Reshaping a nanobody against caspase recruitment domain-containing protein 18

The target, caspase recruitment domain-containing protein 18: MADQLLRKKRRIFIHSVGAGTINALLDCLLEDEVISQEDMNKVRDENDTVMDKARVLIDLVTGKGPKSCCKFIKHLCEEDPQLASKMGLH

The starting nanobody, numbered sequentially along its chain like the target: QVQLQESGGGLVQAGGSLRLSCTTSGLTFSILGLSWFRQAPGEEREFVGAISWRTGRTDYADSVKGRFTISRDNAKNTFYLQMNSLKTEDTAVYYCAAFVYVDDEDNTFKSYWGQGTQVTVSS

Predicted starting complex, target first:
């Protein structure tokens, strides 16, 4: 299940992702309607560090269920192949 | 069923060039990306580079950046690793791997690996 896979990769994502990839993921997930504008504002505006933004984002998506996690993983693989490889998504 | 087969390995002099191929079969529009890895004897498998299927974006390990290029040929269902300015440190078995999304209830992501092709760089 995609949500179980994402839970296993939570720590690596938080500690390895850069701001550019977070911004790309936010844009992709908003376009796919995985996240709302309110969700995007929370991740972007209510967190000061990249790691905190990453934490809120991955936890928010994980809480939305397996289909949302699947879309997250697809976008991550497309936007940041090297991070995806580091997370074992290859 | 998805299958991958590498080819194009062999013996090449340092400073030379070699092009590896990864021929895919059974792949559909569900492939997310293709990666190249390498493994020298007694070492762990090392990431070389990857190409995203939908966007064509490529990323490379620092050790090969500027020397290696990944491309694809849609007409032949083939991905390539162009290796230039080869060094003895590039000697390894090279593998391609495909990350695939399977749209079913239980299995959403799968990895498929080729058998590998030997590249030997002599001085």
């Amino acid at each position: 299940m995609a949500d179980q896979l994402l839970r296993k990769k939570r720590r690596i994502f938080i500690h390895s992702v850069g701001a550019g990839t977070i911004n790309a993921l936010l844009d992709c997930l908003l376009e796919d309607e995985v996240i709302s504008q309110e969700d995007m504002n929370k991740v972007r505006d209510e967190n000061d560090t990249v790691m905190d933004k990453a934490r809120v984002l991955i936890d928010l998506v994980t809480g939305k269920g397996p289909k949302s996690c699947c879309k997250f993983i697809k976008h991550l693989c497309e936007e940041d192949p090297q991070l995806a490889s580091k997370m074992g998504l290859h | 069923q998805v299958q991958l087969q590498e080819s194009g390995g062999g013996l090449v002099q340092a400073g030379g060039s070699l092009r590896l191929s990864c021929t895919t079969s059974g792949l559909t529009f569900s492939i997310l990306g293709l990666s190249w890895f390498r493994q020298a004897p007694g070492e762990e498998r090392e990431f070389v580079g990857a190409i995203s299927w939908r966007t064509g974006r490529t990323d490379y390990a620092d050790s090969v950046k500027g020397r290696f290029t990944i491309s694809r040929d849609n007409a032949k269902n083939t991905f390539y690793l162009q290796m230039n300015s080869l060094k003895t440190e590039d000697t390894a078995v090279y593998y391609c791997a495909a990350f695939v999304y399977v749209d079913d209830e239980d299995n959403t992501f799968k990895s498929y690996w080729g058998q590998g092709t030997q590249v030997t760089v002599s001085s």

All structures and effects here are computed predictions, judged at the binding interface, and none has been measured.

What happens when the starting binder, our reference, takes p.Arg54Lys, p.Phe99Ser, p.Tyr101Met and p.Phe109Asn?

Result: Predicted binding is much weaker, and the variant cannot be placed reliably. In the reference, CDR3 residues Phe99, Tyr101 and Phe109 cover a target surface including Cys70, Ile73, Lys74, Cys77 and Leu89, while CDR2's Arg54 forms a salt bridge with target Glu78. Removing the rings probably strips away nonpolar contact.

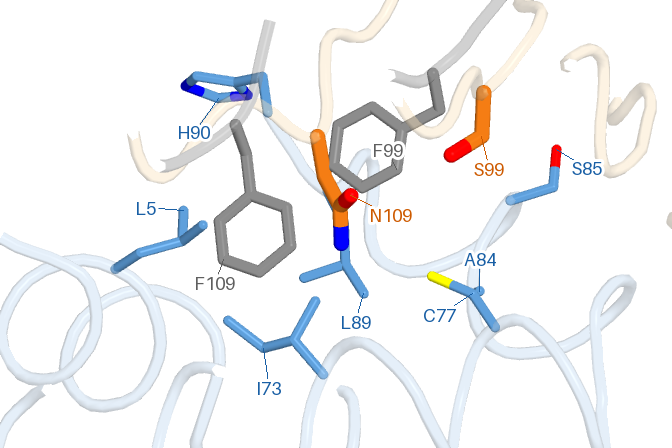
Binder swaps p.Phe109Asn and p.Phe99Ser near target Ile73, Cys77 and Leu89, with old side chains gray, new ones orange and target residues blue. The close-ups each come from a single predicted structure, whose polar contacts are dashed; the text goes by what most predictions agree on, which may be fewer bonds.

How about p.Ser35Asn in CDR1 with p.Phe99Gly, p.Tyr101Gln and p.Phe109Leu?

Result: This variant has weaker predicted binding and no dependable pose. Binder Ser35 only grazes target His90 in the reference, so the loss of the same aromatic rings is the likelier cause.

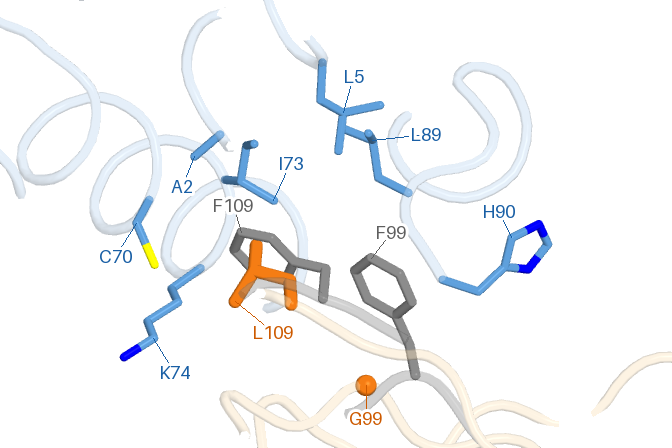
Swaps p.Phe109Leu and p.Phe99Gly beside target Cys70, Ile73, Lys74 and Leu89.

What do p.Ser52Trp, p.Thr55His and p.Asp59Asn in CDR2 do alongside p.Asp106Tyr in CDR3?

Result: Predicted binding is about the same, so the reference stays. Binder position 52 trades target Glu78 for Cys77, Pro81 and Ala84, while His55 and Tyr106 lie closer against target Glu78 and Met1. Asn59 removes a negative charge near target Asp80 and hydrogen bonds to Ser85, but gives up a bond to the Gln82 backbone. Gains and losses may cancel.

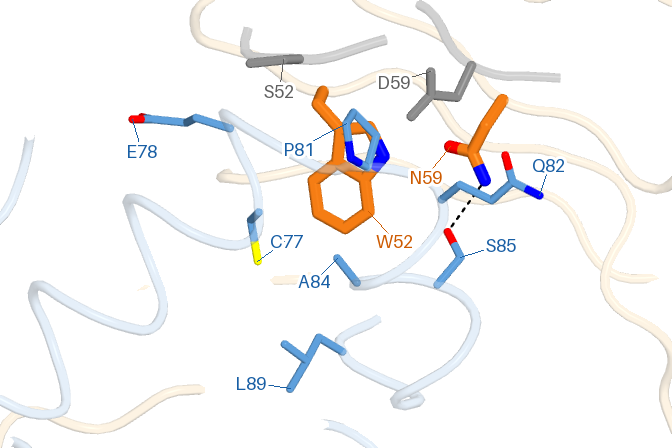
Swaps p.Ser52Trp and p.Asp59Asn among target Cys77, Pro81, Gln82 and Ser85.

Where do p.Ser52Lys, p.Arg54His, p.Thr108Leu and p.Ser111Gln lead?

Result: Binding is predicted to be much weaker, with the pose uncertain. In the reference, binder Ser52 and Arg54 meet target Glu78, Ser111 bonds to the target His90 backbone, and Thr108 has no lasting contact. A long lysine might fit poorly at 52, but the cause is unresolved.

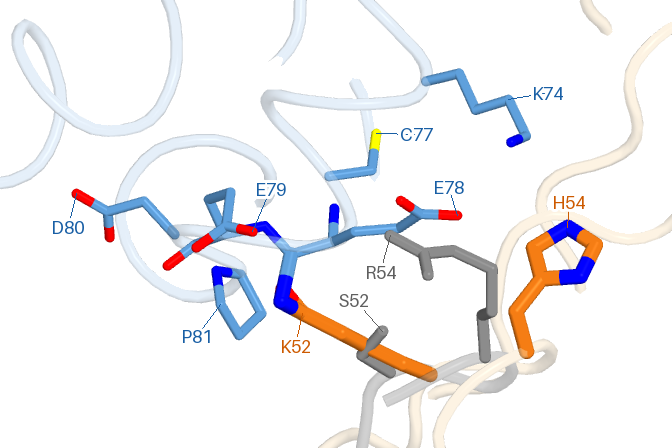
Swaps p.Ser52Lys and p.Arg54His near target Cys77, Glu78 and Glu79.

What does p.Phe99His do alone?

Result: Predicted binding is far weaker, and no trustworthy pose emerges. Binder Phe99 normally rests against target Cys77, Leu89 and His90. Histidine keeps a flat ring but is smaller and more polar, suggesting that this spot needs a well-fitting hydrophobic group.

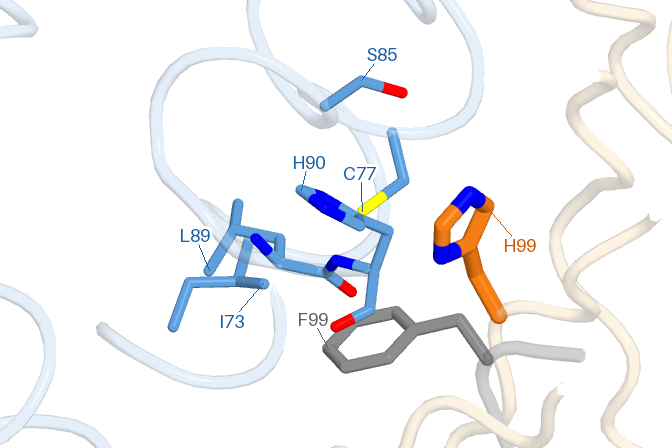
The p.Phe99His swap facing target Cys77, Leu89 and His90.

How does the binder respond to p.Phe29Ser, p.Arg57Lys, p.Val100Ala and p.Tyr101Phe?

Result: Little changes in predicted binding, and the reference stands. Binder positions 29 and 100 stay clear of the target. Phe101 keeps tyrosine's contacts with target Cys70 and Lys74, so the hydroxyl looks dispensable. Lys57 exchanges a bond to the target Glu79 backbone for a salt bridge with its side chain, while binder Asp59 loses its bond to target Gln82.

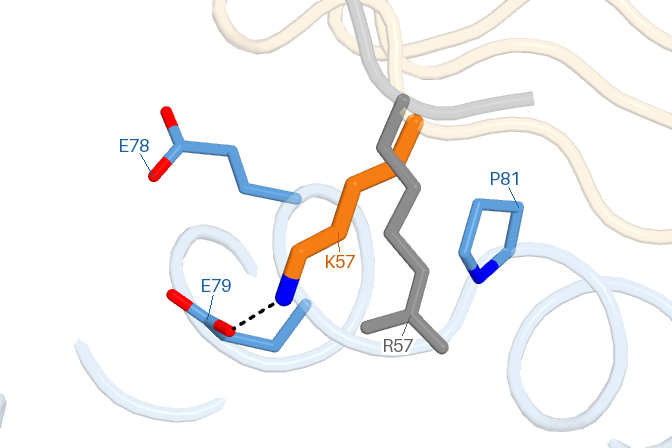
The p.Arg57Lys swap beside target Glu78, Glu79 and Pro81.

What comes of p.Leu32Ile, p.Thr55Ile, p.Asp59Glu and p.Phe99Leu?

Result: The prediction is for much weaker binding, without a reliable placement. In the reference, binder Leu32 touches target Lys74 and Cys77, Thr55 skims Glu78, and Asp59 meets Pro81 and Gln82. Leucine at 99 may be too small to replace the ring, though the other swaps could contribute.

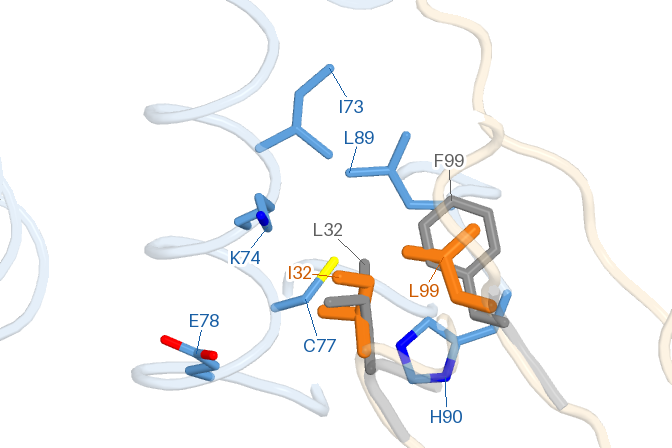
Swaps p.Phe99Leu and p.Leu32Ile near target Lys74, Cys77 and Leu89.

And p.Ser52Phe, p.Asp59Tyr, p.Phe99Glu and p.Ser111Gln together?

Result: Predicted binding is much weaker, and the binder's position is in doubt. Glu99 would bring a charge to the largely nonpolar patch at target Cys77 and Leu89, which is plausibly costly. Bulk at 52 is a less obvious suspect, since an earlier variant accommodates tryptophan there.

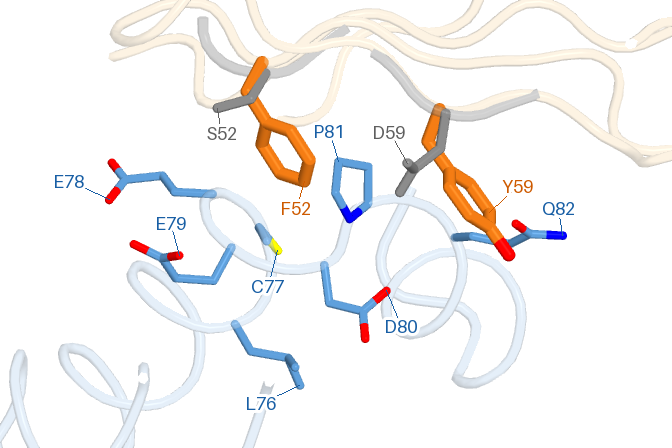
Swaps p.Ser52Phe and p.Asp59Tyr near target Glu78, Asp80 and Pro81, with the variant laid onto the reference pose.

What is the effect of p.Gly33Val in CDR1?

Result: Predicted binding is much stronger, and this variant becomes the reference. Glycine makes no lasting contact, whereas valine reaches target Cys77 and Pro81, apparently filling a nonpolar gap. Its neighbors adjust too: binder Ser35 hydrogen bonds to target Ser85, Ser52 bonds to the target Cys77 backbone, and framework Phe37 moves from target His90 to Leu89.

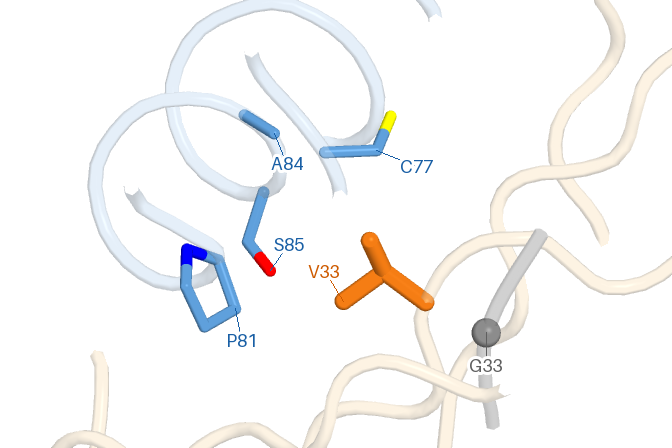
The p.Gly33Val swap next to target Cys77, Pro81 and Ser85.

On this reference, what follows from p.Val33Leu, p.Arg57Lys, p.Tyr101His and p.Ser111Asp?

Result: Binding is predicted to be weaker. Binder Leu33 keeps target Pro81 but loses Cys77, and Lys57 preserves arginine's contacts. His101 and Asp111 add hydrogen bonds to target Lys74 and His90, yet binder Ser35 and Phe37 let go of target Ser85 and Leu89. The longer leucine may undo the fit that valine allows.

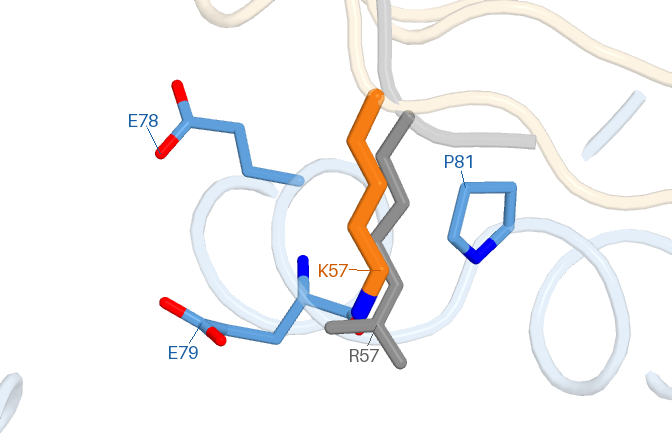
The p.Arg57Lys swap with target Glu79 and Pro81.

How do p.Arg54Lys, p.Asp59Asn, p.Thr108Met and p.Ser111Thr fare?

Result: This set gives much weaker predicted binding, and the pose shifts. Binder Lys54 lacks arginine's salt bridge to target Glu78, and Asn59 again trades the target Gln82 backbone bond for one to Ser85. Met108 reaches target Met1, while Thr111 drifts clear. Binder Ser35, Phe37 and Phe47 all lose contacts, so poorer overall seating may be responsible.

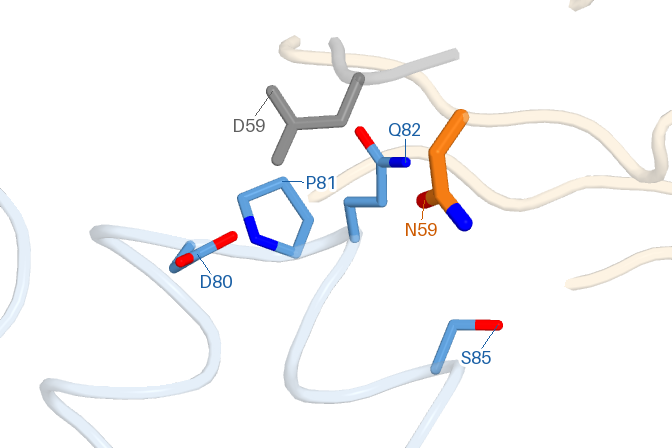
The p.Asp59Asn swap near target Asp80, Gln82 and Ser85.

What about p.Thr55Ser by itself?

Result: Predicted binding is weaker. Threonine simply leans on target Glu78, whereas serine adds hydrogen bonds to it. However, binder Arg54 loses its salt bridge there, and Ser35 and Phe37 lose target Ser85 and Leu89. In this setting, the local gain seems to cost more elsewhere.

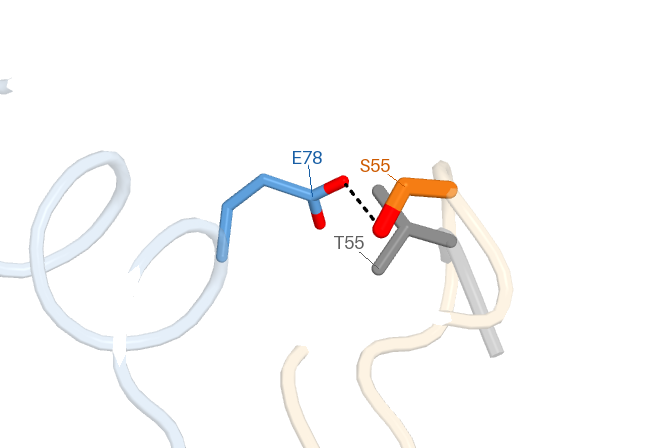
The p.Thr55Ser swap beside target Glu78.

What happens in CDR3 with p.Ala97Tyr, p.Phe99Trp, p.Tyr101Arg and p.Tyr112Phe?

Result: Much weaker binding is predicted. Binder Tyr97 reaches target Ser85 and Gly88 and bonds to the Leu89 backbone, while Trp99 trades target Leu89 for Ala84. Arg101 loses target Lys74 and only brushes Cys70, and position 112 remains uninvolved. Crowding at 97 and 99, or a positive charge near Lys74, could explain the drop.

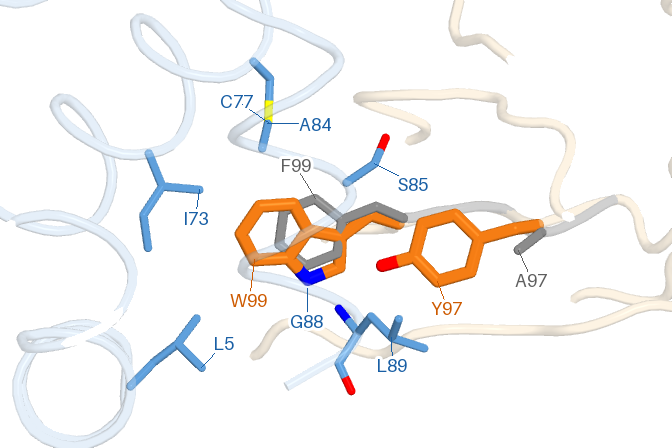
Swaps p.Phe99Trp and p.Ala97Tyr around target Ala84, Gly88 and Leu89.

How does p.Thr55Arg perform alone?

Result: The variant shows weaker predicted binding. Instead of resting on target Glu78, binder position 55 bonds to it through the backbone and forms a salt bridge with target Glu79. The charges match, but binder Ser35, Phe37 and Ala50 lose target Ser85, Leu89 and Pro81, which probably outweighs that benefit.

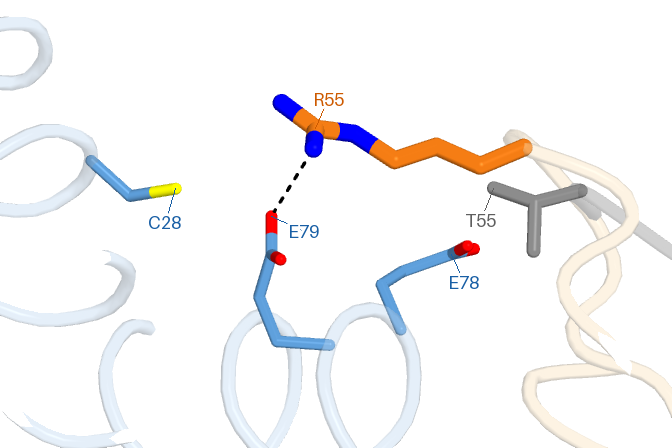
The p.Thr55Arg swap near target Glu78 and Glu79.

What if p.Phe29Ser, p.Thr55Ser, p.Arg57Lys and p.Asp106Gly come together?

Result: Predicted binding is stronger, and all four swaps enter the reference. Binder Ser55, Ser52 and the Arg54 backbone hydrogen bond to target Glu78, replacing the salt bridge. Lys57 keeps target Glu79 and Pro81, while positions 29 and 106 still make little or no contact. Unlike with p.Thr55Ser alone, the target Ser85 and Leu89 contacts survive, suggesting that serine's value depends on its company.

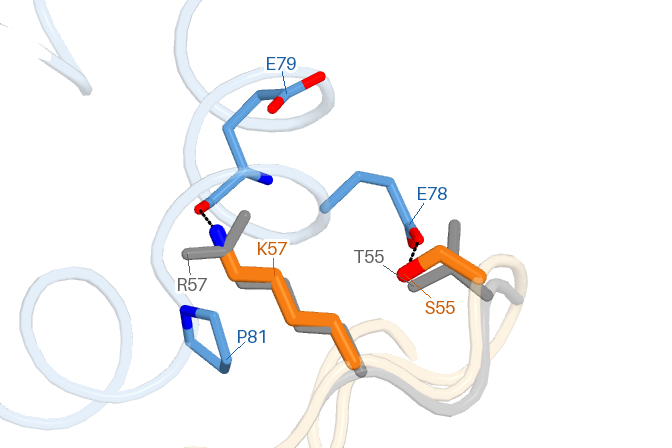
Swaps p.Arg57Lys and p.Thr55Ser alongside target Glu78, Glu79 and Pro81.

From there, what do p.Ser35Glu, p.Trp53Ala, p.Phe99Leu and p.Thr108Ile bring?

Result: Predicted binding becomes far weaker. Binder Phe99 spans target Leu5, Ile73, Cys77, Gly88 and Leu89, but leucine retains only Leu89, the likeliest source of the loss. Glu35 keeps the bond to target Ser85 and adds contact with His90, while Ala53 and Ile108 lose their predecessors' faint contacts.

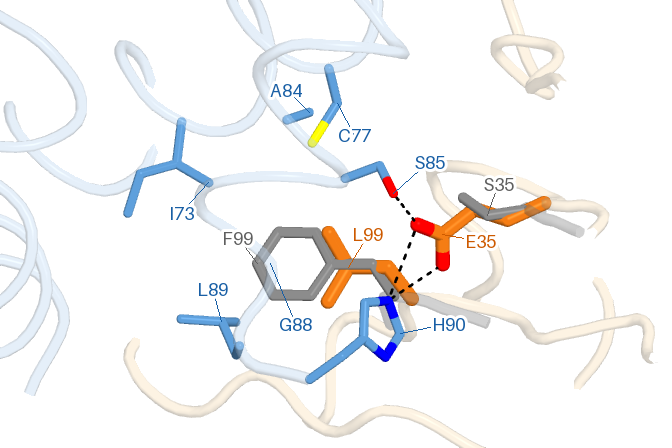
Swaps p.Phe99Leu and p.Ser35Glu near target Ile73, Cys77, Ser85 and Leu89.

What is the outcome of p.Trp53Val, p.Arg54Ser, p.Thr58Ile and p.Asn107Asp?

Result: Stronger binding is predicted, and these swaps are kept. Binder position 107, previously just grazing target Met1, now touches Cys70 and makes a backbone-to-backbone bond with Ala2. Val53 and Ser54 withdraw from target Glu78, and Ile58 makes no lasting contact. Framework Phe37 and Phe47 gain target Ser85 and Lys86. Better seating may explain the gain, but no single swap can be credited.

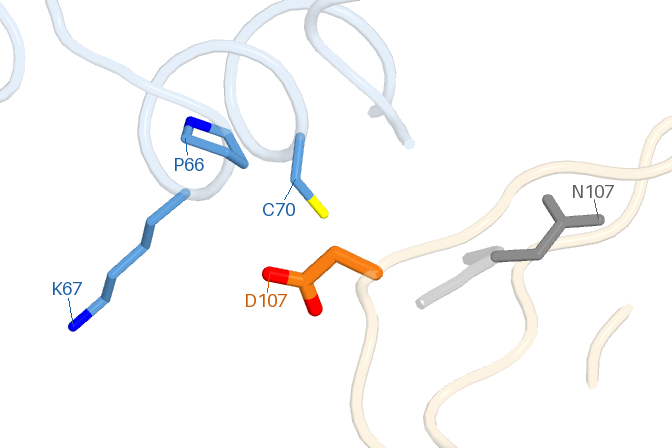
The p.Asn107Asp swap near target Pro66, Lys67 and Cys70, with the old binder laid onto the new pose.

This variant is the best overall, with a confidently modelled interface and much stronger predicted binding than the start. It carries p.Phe29Ser, p.Gly33Val, p.Trp53Val, p.Arg54Ser, p.Thr55Ser, p.Arg57Lys, p.Thr58Ile, p.Asp106Gly and p.Asn107Asp.

Its sequence: QVQLQESGGGLVQAGGSLRLSCTTSGLTSSILVLSWFRQAPGEEREFVGAISVSSGKIDYADSVKGRFTISRDNAKNTFYLQMNSLKTEDTAVYYCAAFVYVDDEGDTFKSYWGQGTQVTVSS

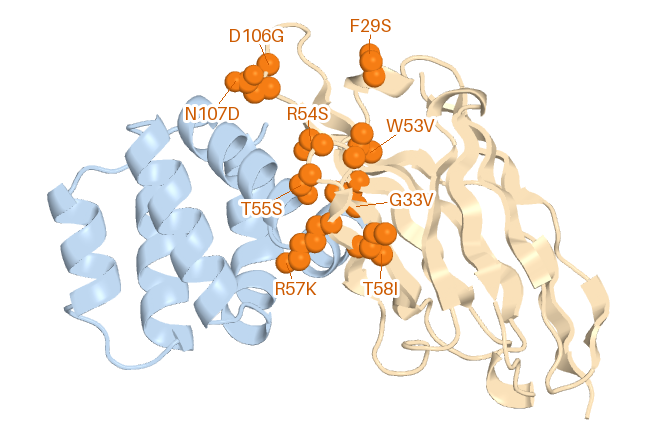
The final complex, with the target pale blue, the binder pale orange and side chains that differ from the start as orange spheres.

For this target, the predictions favor hydrophobic cover over Leu5, Cys70, Ile73, Cys77 and Leu89. On the binder, that means phenylalanine at 99, aromatic rings at 101 and 109, and a compact valine at 33 against target Cys77. Phe99 and Val33 have the clearest support, each coming from a single-swap comparison. Framework Phe37, Phe47 and Trp113 extend the cover around target Ser85 and Leu89.

At the edge, the predictions favor small polar groups: binder Ser35 bonding to target Ser85, and Ser52 and Asp59 bonding to the target backbone. Lys57 suits target Glu79, and Ser55 suits Glu78, though only in combination with other swaps. A salt bridge to Glu78 appears optional. The predictions argue against replacing Phe99, stripping the CDR3 rings, or adding polar contacts at the expense of the fit against target Ser85 and Leu89.